The target is a bacterial carboxymuconolactone decarboxylase-like domain-containing protein.

Target sequence: MNQPSARHERGEAIFKEVFGREPRPGSYPEFLEITVDHLFGEIWARPHLSVEERELVALTAVALARTDWELRGHIGAALNLGMSREKVVEVIIQLAYYGGWPVANNGLRVAQEVFAELDNASGKDADDDK

Starting nanobody binder, numbered sequentially along the chain: EVQVVESGGGLVQPGGSLRLSCAASGFTAYNMILGMAWYRQAPGNQHERVAIIEIGNKTKYRDSVKGRFTISRDNAKNTGYLQMNSLKSEDTAVYYCATTVLLLRSPEKSKDYWGQGTQVTVSS

The predicted pose of the binder on its target:
């Protein structure tokens, strides 16, 4: 019977810092364990890049791969870590030159969808206070 | 399913203080918190937003509570707080926490989750 490793605990802590929630299994719990233990507990825990810098790398990768579910999540993670919307957009604009206009257009659309949801939440009932 | 639970309400005299807590749980792999907001509703009135803390910790306040109320959150605990100082009788209401969640794999782009409320009564 195994107790959680130090790597696992470290991975959970970093995951919570990045996404603002506990890691939870999707459709394949074994892959979640690999993600928490290896990706977050080992790679994201390495020195020389901050958590924010590692998020910029992850954001770039998912935008290039055009994996929109992951891209929505990583835009959210970037905002959660305190990155400005302008910084998120700037990453995607630069990818037009490295990954092509379709990559950038797709990434900007996904970013605007996330920003729209945030603006809707922020603006709900705000006019009542005027 | 996401659940939101408020606590910390009570009876306090004018000029007093209370700290409300909003604990959110039940998130899936496909949820992302966009913000936590506090609303209040007095009998016979419509609810009104008191404060919101957004993803990235940007805060906004209703003018009537600015300088008296402070919203904050602890991401590690998925818990938001409303520190209410210099309370007045007009602050008497049921206070509700609402958590707005981005749904990463749903045609419904986001959803609000509400608690059942906590009573705050300011009277001498």
């Amino acid at each position: 019977m195994n107790q959680p490793s130090a790597r696992h605990e470290r991975g959970e802590a970093i995951f919570k810092e990045v996404f603002g929630r506990e890691p939870r299994p999707g459709s394949y719990p074994e892959f979640l364990e690999i993600t928490v233990d290896h990706l977050f507990g080992e790679i994201w825990a390495r020195p020389h890049l901050s958590v924010e810098e590692r998020e910029l790398v992850a954001l770039t990768a998912v935008a290039l791969a055009r994996t929109d579910w992951e891209l929505r999540g990583h835009i959210g993670a970037a905002l959660n870590l305190g990155m400005s919307r302008e910084k998120v957009v700037e990453v995607i604009i630069q990818l037009a030159y490295y990954g092509g206009w379709p990559v950038a257009n797709n990434g900007l659309r996904v970013a605007q969808e996330v920003f729209a949801e945030l603006d809707n939440a922020s603006g709900k009932d705000a006019d009542d206070d005027k | 399913e996401v659940q939101v639970v408020e606590s910390g309400g009570g009876l306090v005299q004018p000029g007093g203080s209370l700290r409300l807590s909003c604990a959110a749980s039940g998130f899936t792999a496909y949820n992302m918190i966009l913000g936590m907001a506090w609303y209040r509703q007095a009998p016979g009135n419509q609810h009104e937003r008191v404060a919101i803390i957004e993803i990235g910790n940007k805060t906004k306040y209703r003018d009537s509570v600015k300088g008296r109320f402070t919203i904050s959150r602890d991401n590690a605990k998925n818990t938001g707080y409303l520190q209410m100082n210099s309370l007045k009788s007009e602050d008497t209401a049921v206070y509700y926490c609402a958590t707005t969640v981005l749904l990463l794999r749903s045609p419904e782009k986001s959803k609000d989750y509400w608690g059942q409320g906590t009573q705050v009564t300011v009277s001498s």

All structures and effects on binding reported here come from computation, not experiment.

## Trial 1: Phe27

With valine in place of the binder's Phe27, the interface is predicted to become far weaker. In the parent sequence, this CDR1 residue hydrogen-bonds through its backbone to target Arg24, whereas the variant cannot be placed reliably on the target. Valine has the same backbone groups, so its smaller, branched side chain may act by changing the loop's shape.

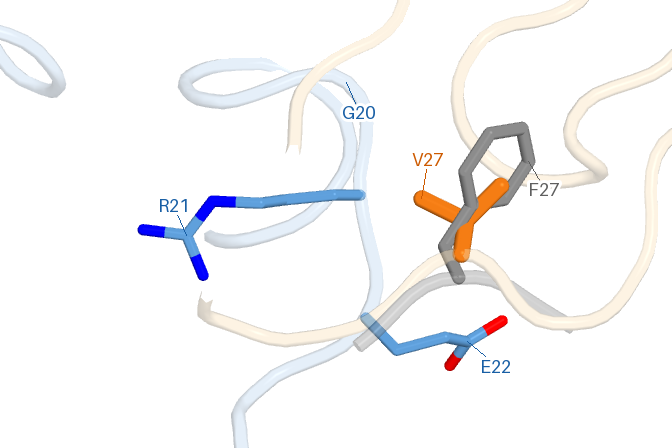
Valine (orange) in place of Phe27 (gray), with target Gly20, Arg21 and Glu22 (blue). Only one of the repeated predictions is pictured each time, with dashes for its possible hydrogen bonds; the discussion ignores those that don't recur across predictions.

## Trial 2: Ser110 and Asp112

According to the model, lysine in place of Ser110 and asparagine in place of Asp112 likely diminish binding sharply. In the parent's CDR3, Ser110 hydrogen-bonds to target Glu117, and Asp112 forms a salt bridge with target Lys124. The substitutions remove both the hydroxyl and the negative charge, and no dependable complex emerges. This trial does not separate their effects.

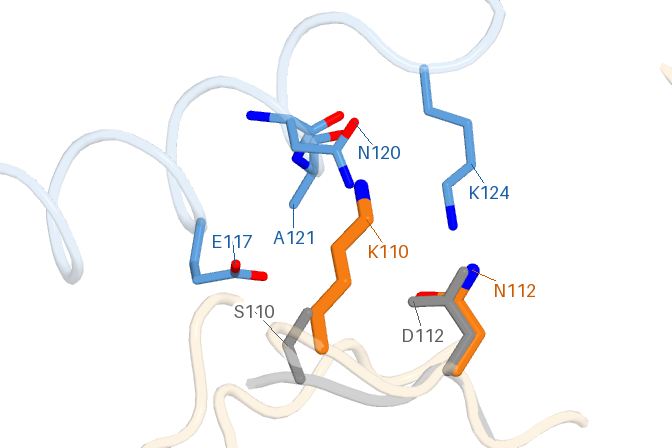
Lysine in place of Ser110 and asparagine in place of Asp112, overlaid on the parent's pose near target Glu117 and Lys124.

## Trial 3: Ala29 and Lys60

The variant with aspartate in place of Ala29 and threonine in place of Lys60 is dropped, as its predicted binding is far worse. Ala29 in CDR1 makes a backbone hydrogen bond to target Arg21 and rests against target Arg24, while Lys60 in CDR2 hydrogen-bonds to target Ser122. Although aspartate might seem suited to the nearby arginines, the variant's placement is uncertain, and neither substitution can be blamed alone.

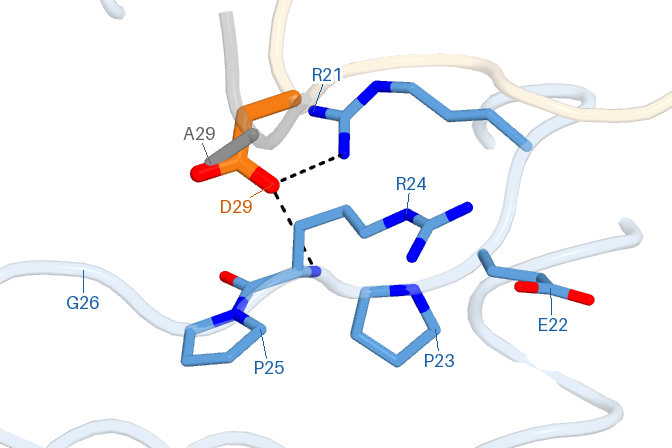
Aspartate in place of Ala29, beside target Arg21 through Gly26.

## Trial 4: Leu103

When valine is introduced in place of Leu103, computed binding is greatly weakened. This CDR3 leucine contributes a backbone hydrogen bond to target Arg72, which does not explain why the variant lacks a well-defined binding mode. Valine branches next to the backbone and may favor another loop conformation.

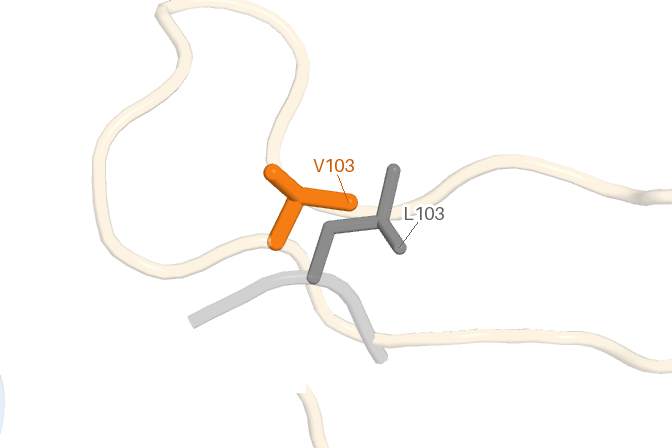
Valine in place of Leu103, with no target residue close enough to be drawn.

## Trial 5: Tyr30 and Met32

With asparagine in place of Tyr30 and phenylalanine in place of Met32, the interface is predicted to become stronger. In CDR1, Tyr30 only grazes target Gly26 and Ser27, and Asn30 makes no lasting contact. Phe32 keeps methionine's contacts with target Phe19 and Gly76 and adds target Ala77.

A flat ring plausibly covers these small helix residues better, although its contribution is not isolated. Elsewhere, binder Glu54 gains packing against target Ser122, while binder Ala29, Arg73 and Leu103 lose hydrogen bonds. Both substitutions enter the parent sequence.

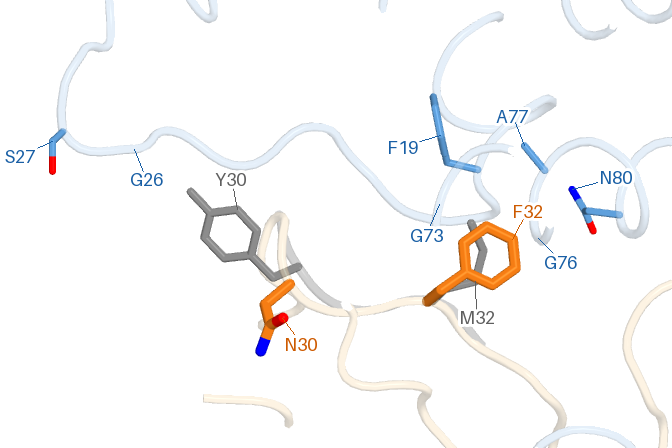
Phenylalanine in place of Met32 and asparagine in place of Tyr30, with target Phe19, Gly26, Ser27, Gly76 and Ala77.

## Trial 6: Leu104

The model indicates that arginine in place of Leu104 likely diminishes binding severely. Leu104 in CDR3 lies against target Arg72 and Gly73, and its backbone hydrogen-bonds to that arginine. The variant finds no convincing fit, perhaps because it brings a long, positive side chain next to a like charge.

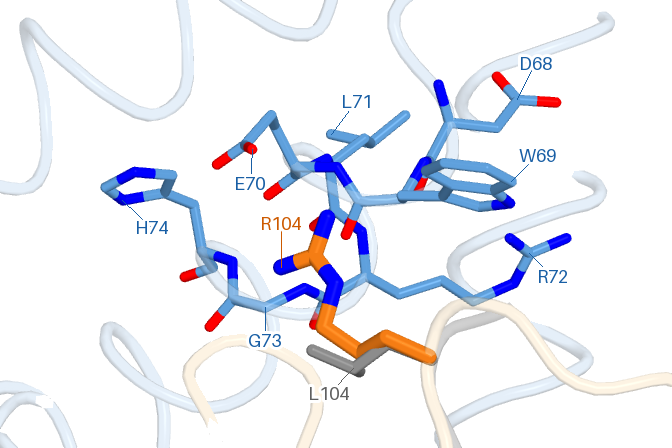
Arginine in place of Leu104, overlaid on the parent's pose near target Trp69, Arg72 and Gly73.

## Trial 7: Leu102

The variant with arginine in place of Leu102 is set aside, with much poorer predicted binding. Leu102 in CDR3 sits against target Val114 and Glu117. Arginine could in principle pair with the glutamate, yet no reliable complex is obtained, suggesting that compact nonpolar packing matters more here.

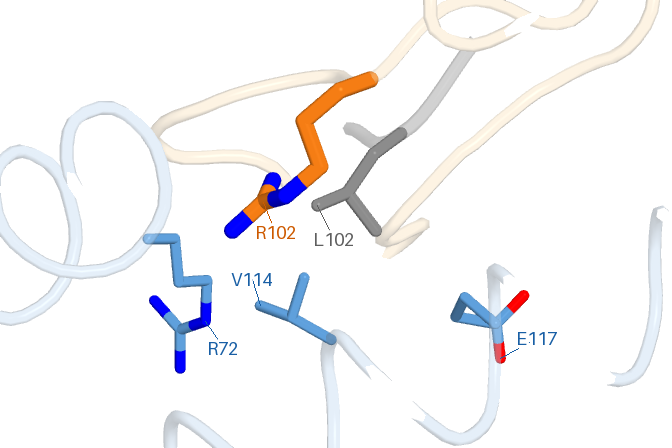
Arginine in place of Leu102, overlaid on the parent's pose near target Arg72, Val114 and Glu117.

## Trial 8: Ile55

When threonine takes the place of Ile55, modelled binding is greatly weakened. This CDR2 isoleucine spans target Gly76, Leu79, Asn80 and Leu118. Threonine is smaller and more polar, so poorer coverage of the two leucines may explain why the variant has no settled position on the target.

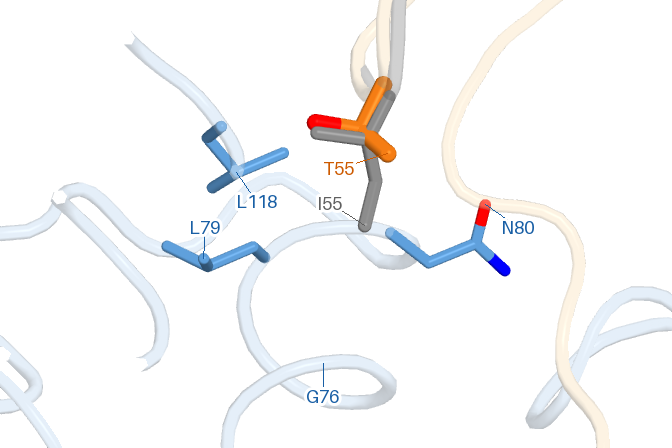
Threonine in place of Ile55, overlaid on the parent's pose near target Gly76, Leu79, Asn80 and Leu118.

## Trial 9: Arg105

With proline in place of Arg105, the interface is expected to become far weaker. Arg105 in CDR3 lies against target Trp69, whereas the variant's bound arrangement is unresolved. Proline lacks arginine's reach and charge and also restricts the backbone, any of which could contribute.

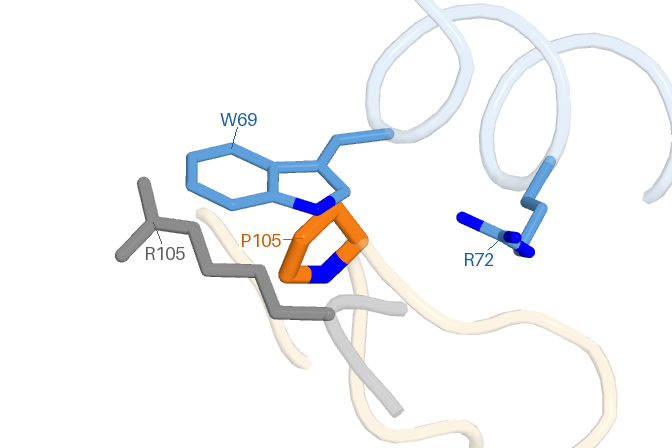
Proline in place of Arg105, overlaid on the parent's pose near target Trp69 and Arg72.

## Trial 10: Ser110

By the model's estimate, lysine in place of Ser110 alone likely diminishes binding sharply. The binder's serine hydrogen-bonds to target Glu117 through both backbone and side chain. Lysine offers a complementary charge but yields no trustworthy complex, possibly because it is too long for this close contact. It may therefore account for the loss in trial 2, although the parent sequence differs.

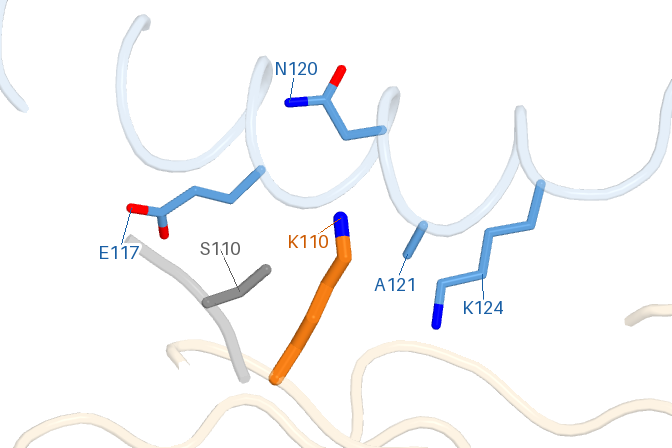
Lysine in place of Ser110, with target Glu117, Asn120, Ala121 and Lys124.

## Trial 11: Arg105

The variant with tyrosine in place of Arg105 is dropped, as it is predicted to bind less well. Tyrosine keeps the contact with target Trp69 and adds a hydrogen bond to target Glu70, while binder Leu103 regains its backbone bond to target Arg72. These contacts do not explain the decline. Arginine's positive charge may better suit an aromatic ring with an acidic neighbor.

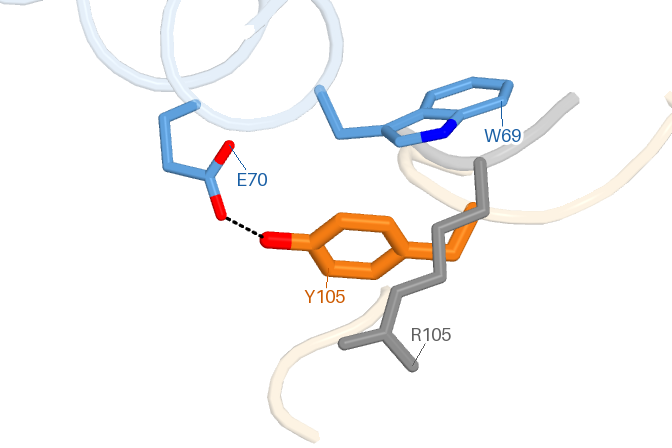
Tyrosine in place of Arg105, with target Trp69 and Glu70.

## Trial 12: Arg105

When valine is introduced in place of Arg105, predicted binding falls steeply. The parent's arginine reaches target Trp69, but the variant cannot be positioned with confidence. Valine and proline both cost more than tyrosine, consistent with a need for a side chain long enough to meet that ring.

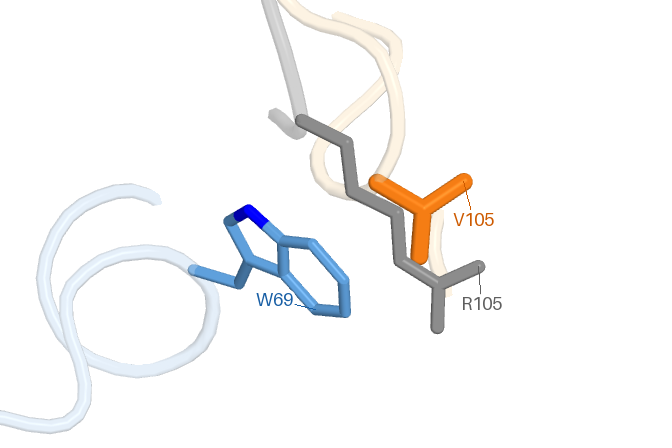
Valine in place of Arg105, overlaid on the parent's pose near target Trp69.

## Trial 13: Gly56

With proline in place of Gly56, the computed interface becomes stronger. The CDR2 glycine only brushes target Leu79 and Asn80, whereas proline settles against target Asn80 and Gly82. Its ring adds contact surface and may also stiffen the loop.

Binder Glu54 gains a hydrogen bond to the backbone of target Ser122, and binder Arg62 gains packing against target Asp128, although binder Ile55 loses contact with target Leu118. Pro56 joins the parent sequence.

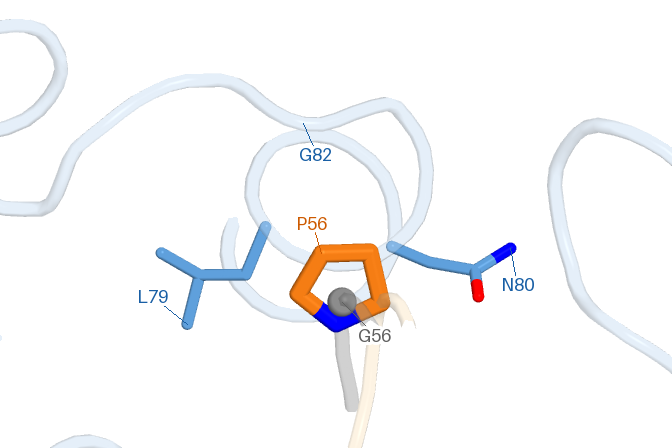
Proline in place of Gly56, with target Leu79, Asn80 and Gly82.

## Trial 14: Thr28 and Leu34

According to the model, glutamine in place of Thr28 and isoleucine in place of Leu34 likely diminish binding greatly. In the parent's CDR1, the Thr28 backbone hydrogen-bonds to target Arg21, and Leu34 rests on target Glu117 and Leu118. The variant has no clear binding mode. Altered loop shape, altered packing or both could be responsible.

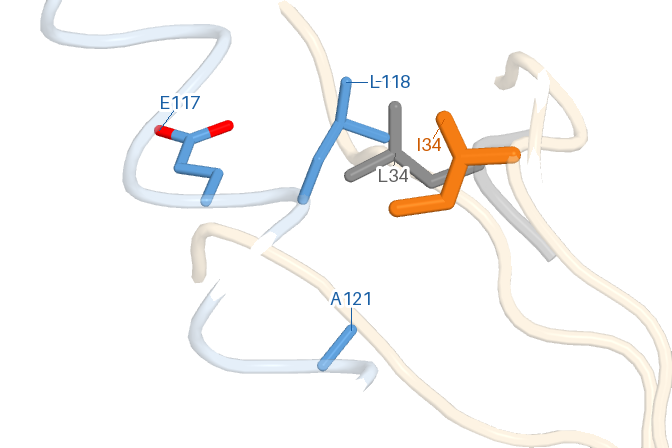
Isoleucine in place of Leu34, with target Glu117, Leu118 and Ala121.

## Trial 15: Glu54

The variant with leucine in place of Glu54 is kept, as it is predicted to bind better. Glu54 in CDR2 touches target Ser122 and hydrogen-bonds to its backbone. Leucine gives up that bond but covers target Leu118, Ala121 and Ser122, a largely nonpolar stretch of helix that probably suits a hydrocarbon better than a carboxylate.

The gain comes even though binder Arg62 loses its salt bridge with target Asp128 and binder Thr100 loses contact with target Ala121. Leu54 is carried into the parent sequence.

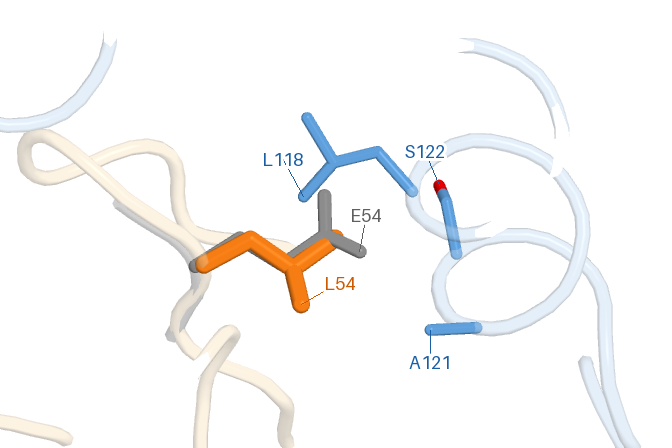
Leucine in place of Glu54, with target Leu118, Ala121 and Ser122.

## Trial 16: Leu34 and Leu104

When the parent sequence receives isoleucine in place of Leu34 and valine in place of Leu104, modelled binding is weakened. Ile34 still touches target Glu117 and Leu118. Val104 keeps the backbone bond to target Arg72 but trades packing against target Arg72 and Gly73 for Trp69, and binder Leu54 loses target Ala121.

The shifted packing may be the cost, though neither substitution is isolated. Because Ile34 permits a defined complex here, Gln28 may have contributed to the larger loss in trial 14.

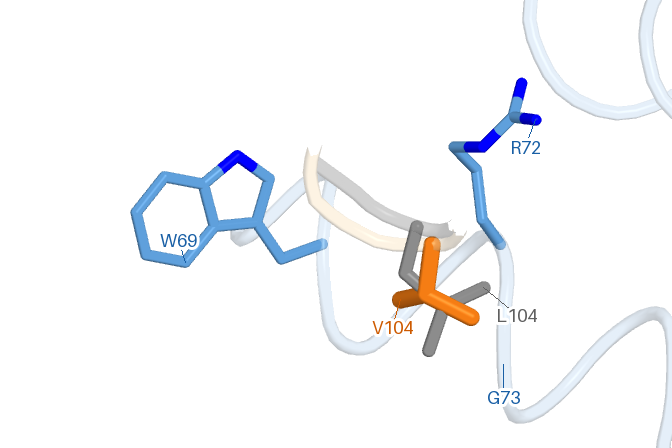
Valine in place of Leu104, with target Trp69, Arg72 and Gly73.

## Trial 17: Pro56

With glutamine in place of Pro56, the interface is predicted to become weaker. Glutamine hydrogen-bonds to the backbone of target Leu79 and Met83 and touches target Leu79 and Gly82, but lacks proline's contact with target Asn80. Binder Ile55 also loses target Gly76 and Asn80, and binder Leu54 loses target Ala121. The new bonds apparently do not compensate for looser packing across CDR2.

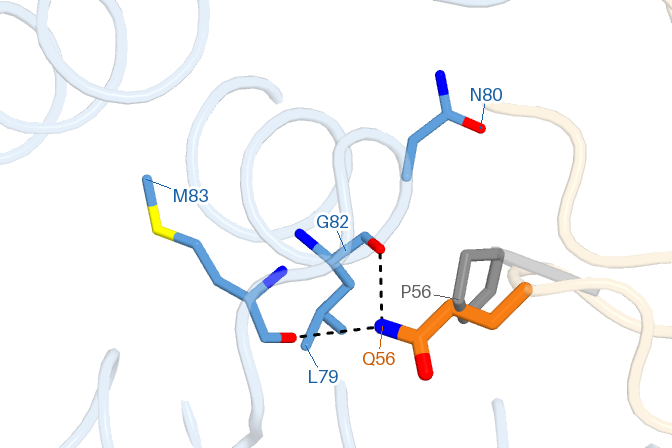
Glutamine in place of Pro56, with target Leu79, Asn80, Gly82 and Met83.

## Trial 18: Leu34 and Leu104

The model suggests that lysine in place of Leu34 and phenylalanine in place of Leu104 likely diminish binding severely. Binder Leu34 meets target Glu117 and Leu118, and binder Leu104 meets target Arg72 and Gly73. The variant gives no dependable complex. A charge beside the target's leucine or a bulky ring against its helix could each be the cause.

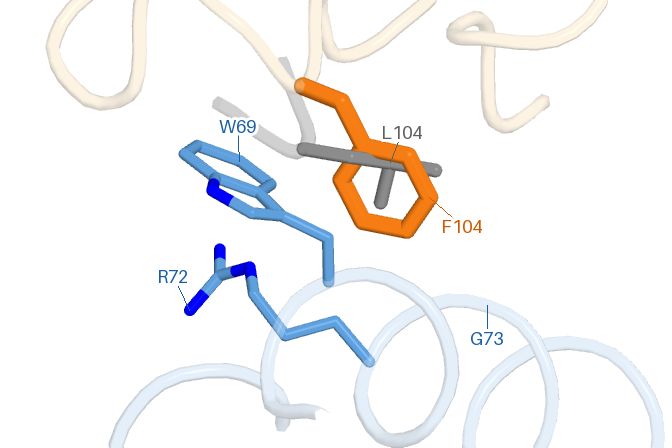
Phenylalanine in place of Leu104, with target Trp69, Arg72 and Gly73.

## Overall best design

The best design comes from trial 15 and carries asparagine in place of Tyr30, phenylalanine in place of Met32, leucine in place of Glu54 and proline in place of Gly56. Its complex is modelled with confidence, and its predicted binding is far better than that of the starting sequence.

Final sequence: EVQVVESGGGLVQPGGSLRLSCAASGFTANNFILGMAWYRQAPGNQHERVAIILIPNKTKYRDSVKGRFTISRDNAKNTGYLQMNSLKSEDTAVYYCATTVLLLRSPEKSKDYWGQGTQVTVSS

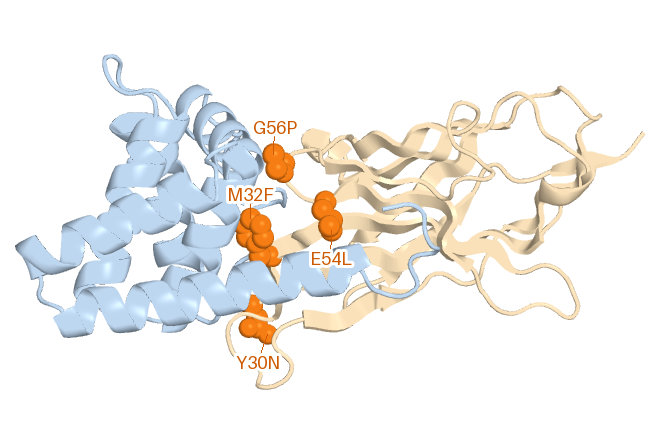
The whole final complex, with the target in pale blue, the binder in pale orange and the side chains that differ from the start as orange spheres.

## What the target favors

The predictions favor close nonpolar packing against the target's helices. In CDR2, this means leucine at 54 against target Leu118 and Ala121, isoleucine at 55 against target Leu79 and Leu118, and proline at 56 against target Asn80 and Gly82. In CDR1, phenylalanine at 32 covers target Phe19, Gly73, Gly76 and Ala77, and leucine at 34 meets target Glu117 and Leu118, although both positions are tested only in paired substitutions.

In CDR3, the predictions favor leucines at 102 and 104, facing target Val114 and Arg72 respectively, arginine at 105 beside target Trp69, and a small hydrogen-bonding serine at 110 beside target Glu117. Further hydrogen bonds run from the backbone of binder Thr28 and Asn31 to target Arg21, from framework Arg49 to the backbone of target Ala121 and Ser122, and from framework Arg73 to target Asn80.

The predictions disfavor long, positive side chains at binder positions 102, 104 and 110, even where a target glutamate is close. They also disfavor a small polar residue at 55, short side chains at 105, and valine at 27 or 103, where loop shape may matter. At 54 and 56, they prefer a well-fitting nonpolar side chain to one that offers extra hydrogen bonds.